The starting design was an 89-residue minibinder that rested its second and third helices against a BLUF domain-containing protein from Microbacterium.

Target sequence: MGGGLHAITYVSTATAPFSDTELEALLTSSRATNLARDLTGMLLYRDGRFLQVLEGPEDDVREIIERIGNDPRHRDMRIVSSDPIAGRRFAEWTMGYEPIAAPASAPPEGFRDSFDDLDAHDAALTARALVELTVWFHARSAPVSGDPVDAARS

Starting design: MSREEFERRLIRKYLRRVARILEKYTGDKRLRSRLEYMLERIGVINPKLVFELARLRADLSGLSEEEKRRIEEEVERAKEEFLEELERR

All structures and binding changes described here came from computer prediction, and none was measured.

On the binder's second helix, Arg34, Tyr37 and Met38 gathered around Phe111, in a proline-rich target loop. Arg30 formed a salt bridge with that loop's Glu109, while Arg41 lay against target Pro103 and Ile42 against target Trp136. From the third helix, Leu49, Leu53 and Leu56 covered a target helix bearing Arg128, Glu132 and Val135, and Arg57 paired with Glu132. This design was the first baseline, the standard that a mutant had to beat.

The mutant carrying M38R and L53W was classified as affinity-reducing in the prediction. Met38 had packed against target Phe111, and Leu53 against Glu132 and Val135. The mutant had no reliable placement, so either the new charge or the added bulk could have been responsible.

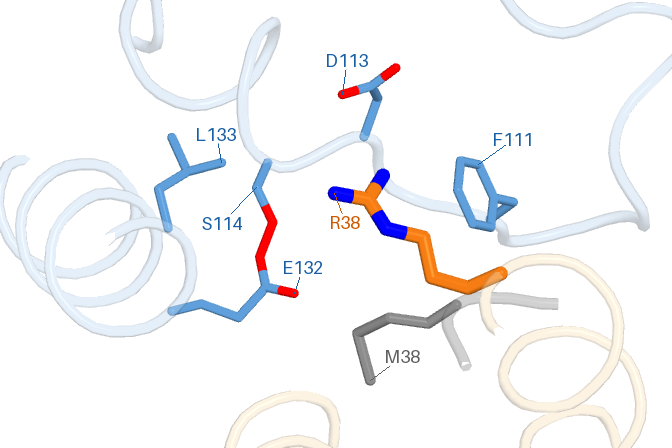
The M38R site near target Phe111, Ser114 and Glu132, with the old side chain in gray, the new one in orange and target residues in blue. These views use one predicted model apiece and draw its polar contacts as dashes; the discussion ignores those that don't recur across predictions.

The R41W mutant, set against the baseline, was a stronger predicted binder. Arg41, on the second helix, had sat close to the target's Arg46, a like charge. Tryptophan kept the Pro103 contact and the hydrogen bond to the Ala101 backbone, and also reached target Ile100, Ser114, Leu133 and Trp136. Its own backbone bonded to Arg140. The gain plausibly came from removing repulsion and filling a largely hydrophobic site. This mutant became the baseline.

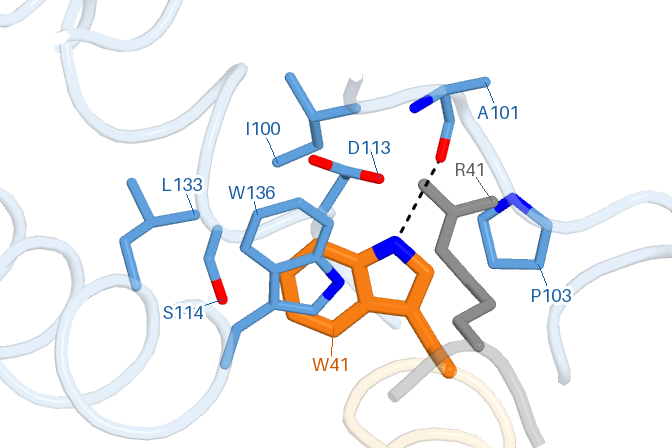
R41W among target Ile100, Pro103, Ser114, Leu133 and Trp136.

V44I made no appreciable difference to modelled binding. Val44, in the loop between the two contacting helices, had no consistent partner, and the slightly larger isoleucine only grazed target Ala139. Valine was retained.

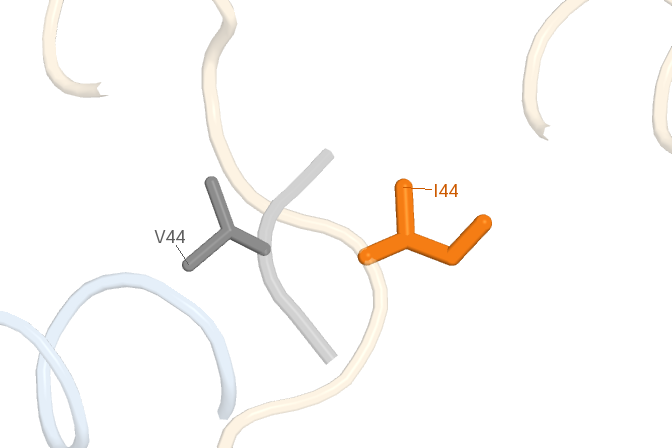
V44I, with the old binder superimposed on the new pose and no target residue near enough to draw.

With Y37F and L56G together, the binder was expected to gain affinity. Phe37 gave up tyrosine's hydrogen bond to the backbone of target Ser105 but still lay along Pro103, Pro107, Pro108 and Phe111, suggesting that the ring mattered more than the hydroxyl. Gly56 lost most of leucine's contact with target Arg128 and Val131. These contacts did not explain the gain, and both replacements entered the baseline.

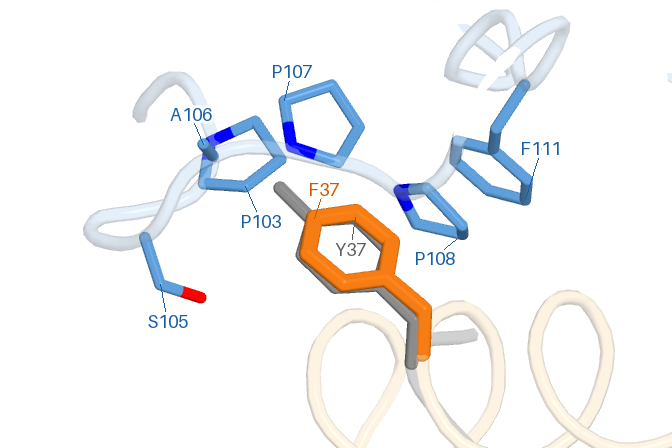
Y37F beside target Pro103, Ser105, Pro107, Pro108 and Phe111.

S33P with R57V was evaluated next, and the predicted effect was strongly unfavorable. No credible complex emerged. Ser33 had only brushed target Pro108, but proline could have disrupted the second helix. Valine, meanwhile, could supply neither Arg57's salt bridge to target Glu132 nor its hydrogen bond to the Arg112 backbone. The pair was discarded.

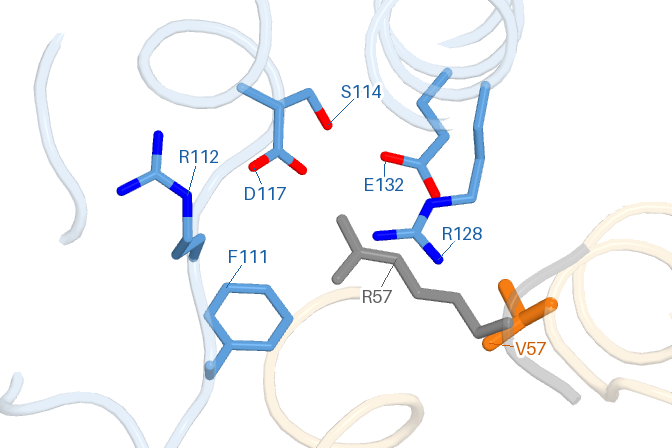
R57V superimposed on the earlier design's pose, near target Phe111, Arg112, Asp117, Arg128 and Glu132.

Carrying M38K, the binder was predicted to be far weaker than the baseline. Met38 had packed between target Phe111 and Glu132. Lysine kept the Phe111 contact and added a salt bridge to Glu132 and a hydrogen bond to Ser114, while the binder's Trp41 lost contact with Ser114 and its Arg57 with Phe111. The new bonds may not have repaid the cost of stripping water from a charged group.

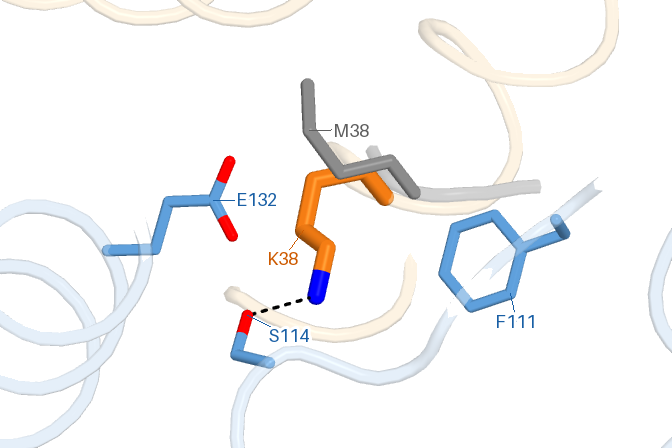
M38K near target Phe111, Ser114 and Glu132.

M38H was classified as strongly affinity-reducing in the model. Histidine touched both of methionine's partners and hydrogen-bonded to target Ser114, while binder Arg57 again came away from Phe111. The site therefore seemed to disfavor polar side chains even when they found a partner. Met38 stayed.

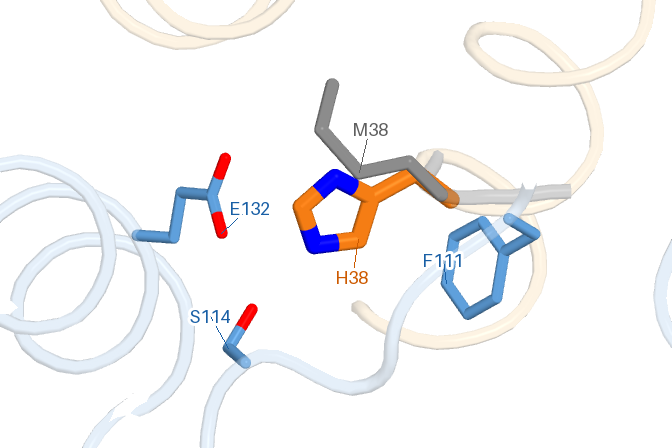
M38H near target Phe111, Ser114 and Glu132.

The double mutant M38F and K48E was a stronger predicted binder than the baseline, and took its place. Phe38 packed against target Phe111 and Glu132 with a wholly nonpolar ring. Binder Arg57 lost its Phe111 contact here too, so that loss alone was unlikely to explain the lysine and histidine results. Position 48, on the third helix, had no steady partner before or after. Phenylalanine was the more obvious source of the gain, but an effect of the charge reversal could not be excluded.

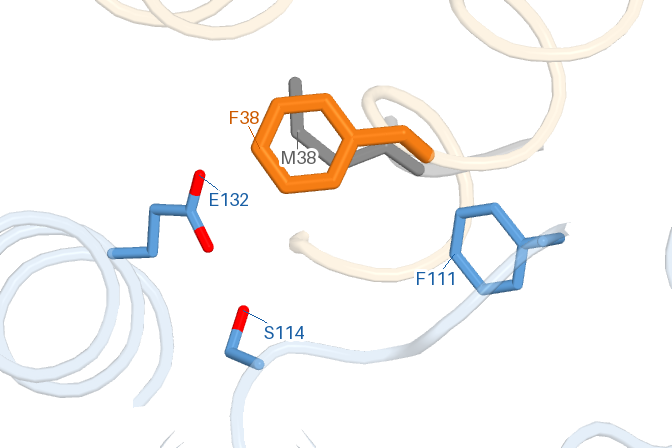
M38F near target Phe111, Ser114 and Glu132.

F37L with G43W made modelled binding much worse, leaving no dependable pose. Leucine lacked the flat face that Phe37 had presented to the target's prolines and Phe111. Gly43 had skimmed target Ala139 and Arg140 from a loop where tryptophan might have crowded the interface or strained the backbone. Neither replacement was kept.

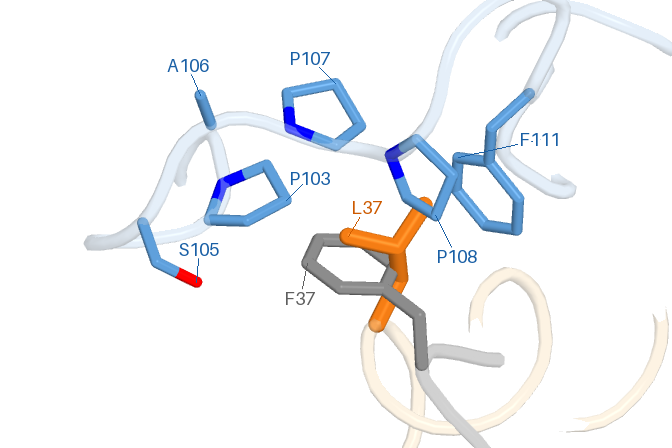
F37L superimposed on the earlier design's pose, beside target Pro103, Pro107, Pro108 and Phe111.

The mutant combining F38Y and L49M was expected to lose much affinity. Tyr38 kept the ring's contacts and added a hydrogen bond to the backbone of target Glu132, and Met49 touched Val135 as leucine had. Elsewhere, binder Arg34 lost its bond to the target's Glu109 backbone, and Arg57 exchanged a salt bridge with target Asp117 for a hydrogen bond to Ser114. The result fitted an aversion to polar groups at position 38, although Met49 may have contributed.

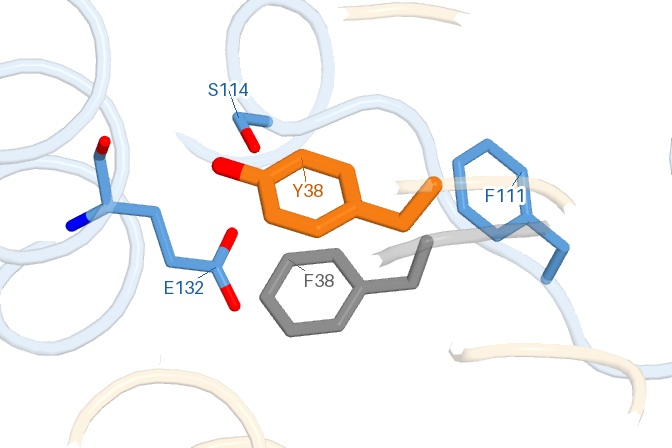
F38Y near target Phe111, Ser114 and Glu132.

For V44A with L49F, the computed verdict was unfavorable. In the current baseline, Val44 and Leu49 both rested on target Val135. Phe49 maintained that contact, but Ala44 lost it and merely brushed Ala139. Shrinking one neighbor while enlarging the other probably spoiled the fit, and the baseline stood.

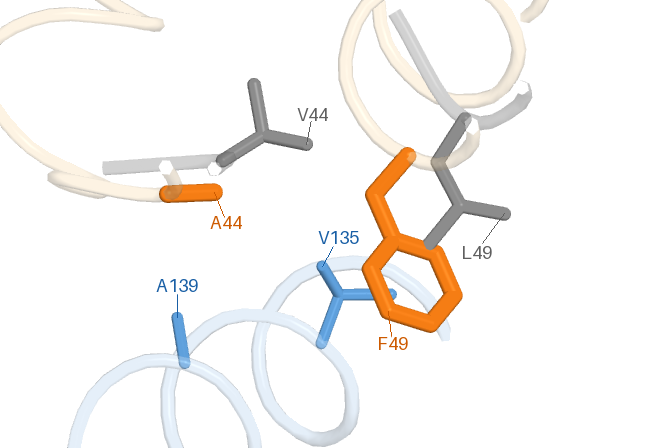
L49F and V44A near target Val135 and Ala139.

Carrying F38H and L53W, the binder was predicted to be much weaker and could not be placed with confidence. Histidine returned polarity to the site beside target Phe111, where it had already fared badly alone. Tryptophan may also have been too large for Leu53's place against target Glu132 and Val135.

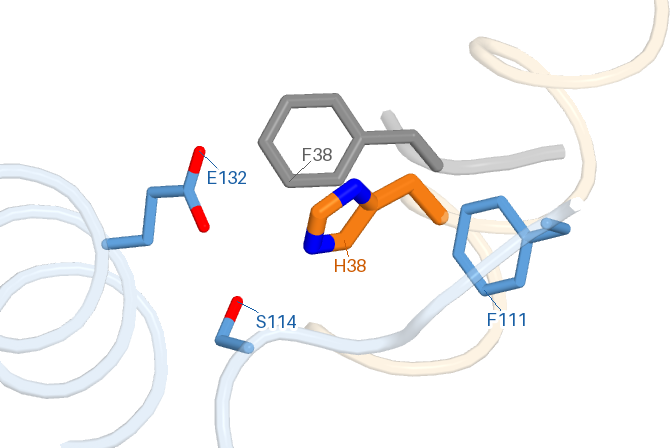
F38H superimposed on the earlier design's pose, near target Phe111, Ser114 and Glu132.

F37V with I42K was classified as a large predicted loss of affinity, with no trustworthy pose. Valine was presumably too short to span the target's proline-rich loop. Lysine brought a charge to where Ile42 had packed on target Glu132 and Trp136, close to the positive Arg140. Either change could have sufficed.

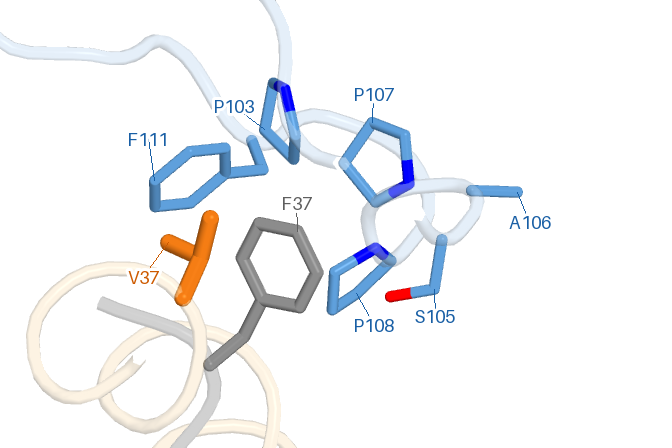
F37V superimposed on the earlier design's pose, beside target Pro103, Pro107, Pro108 and Phe111.

The W41E and L53F mutant, compared with the baseline, was a far weaker predicted binder. It too lacked a convincing pose. Glutamate substituted a small, charged group for the indole that had lain against target Ile100, Ser114 and Trp136, while phenylalanine added bulk beside Glu132 and Val135. Trp41 and Leu53 were retained.

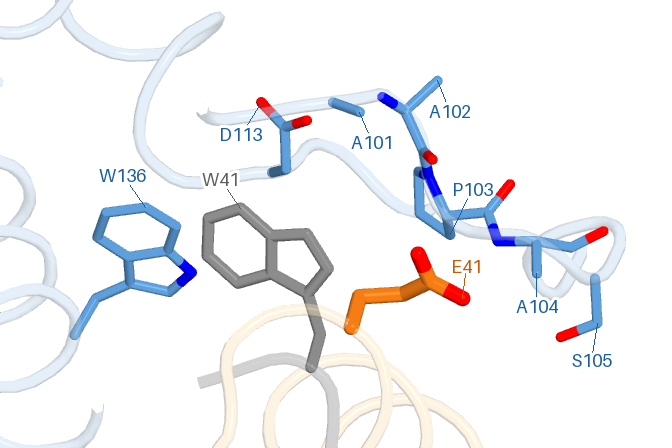
W41E superimposed on the earlier design's pose, near target Ala101, Pro103, Asp113 and Trp136.

S33R with I45W improved modelled binding, and both joined the baseline. Arg33 only skimmed target Pro108, as serine had, and loop position 45 made no lasting contact with either side chain. Binder Trp41 regained its hydrogen bond to the target's Ala101 backbone but lost its contacts with Trp136 and Arg140, and Arg34 lost its bond to Glu109. The contacts offered no clear reason for the improvement.

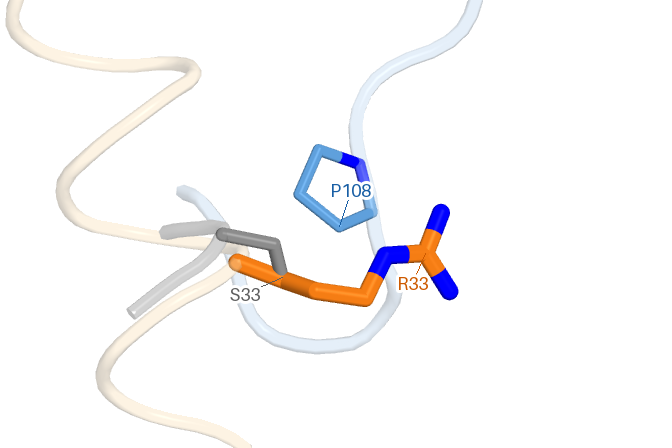
S33R beside target Pro108.

With R30M and L53Q, the binder was expected to suffer a large loss of affinity. Met30 could not form Arg30's salt bridge with target Glu109, and the polar Gln53 touched Glu132 but no longer Val135. Binder Arg57 also lost its hold on target Asp117 and Arg128. Both charge pairing and hydrophobic packing had been given up, and the baseline remained unchanged.

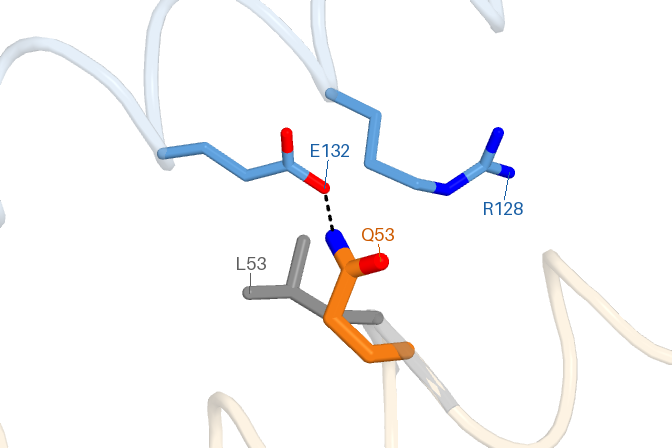
L53Q near target Arg128 and Glu132, with the old binder superimposed on the new pose.

The best design thus carried S33R, Y37F, M38F, R41W, I45W, K48E and L56G. It was predicted to bind far better than the starting design, with a confidently modelled interface.

Final design: MSREEFERRLIRKYLRRVARILEKYTGDKRLRRRLEFFLEWIGVWNPELVFELARGRADLSGLSEEEKRRIEEEVERAKEEFLEELERR

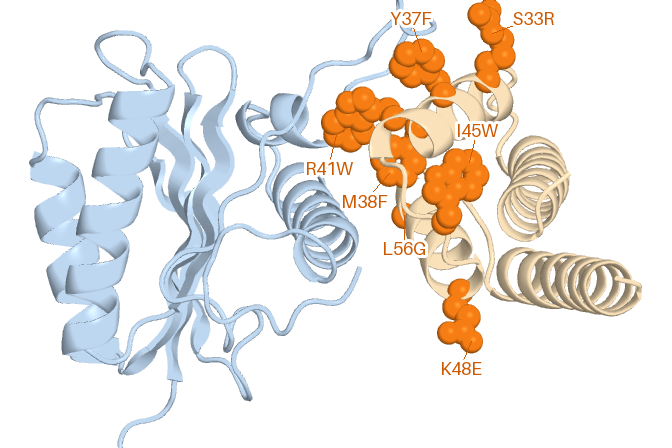
The final complex, with the target in pale blue, the binder in pale orange and side chains that differ from the start as orange spheres.

For this target, the predictions favored an aromatic core on the binder's second helix: Phe37 along the target's prolines and Phe111, Phe38 between Phe111 and Glu132, and Trp41 against Ile100 and Pro103. Of these, only Trp41 was shown to help on its own. The favored designs also kept medium-sized aliphatic side chains against the target helix, with Ile42 on Trp136 and Val44, Leu49 and Leu53 on Val135. Binder Arg30 supplied a positive partner for target Glu109, and Arg57 did so for Asp117 and Glu132.

The clearest thing to avoid was a polar or charged side chain at binder position 38, even one that made new hydrogen bonds. On the weaker evidence of paired replacements, the predictions also disfavored losing the ring at 37, placing a charge at 41 or 42, putting an aromatic or polar residue at 53, and removing the arginines at 30 and 57.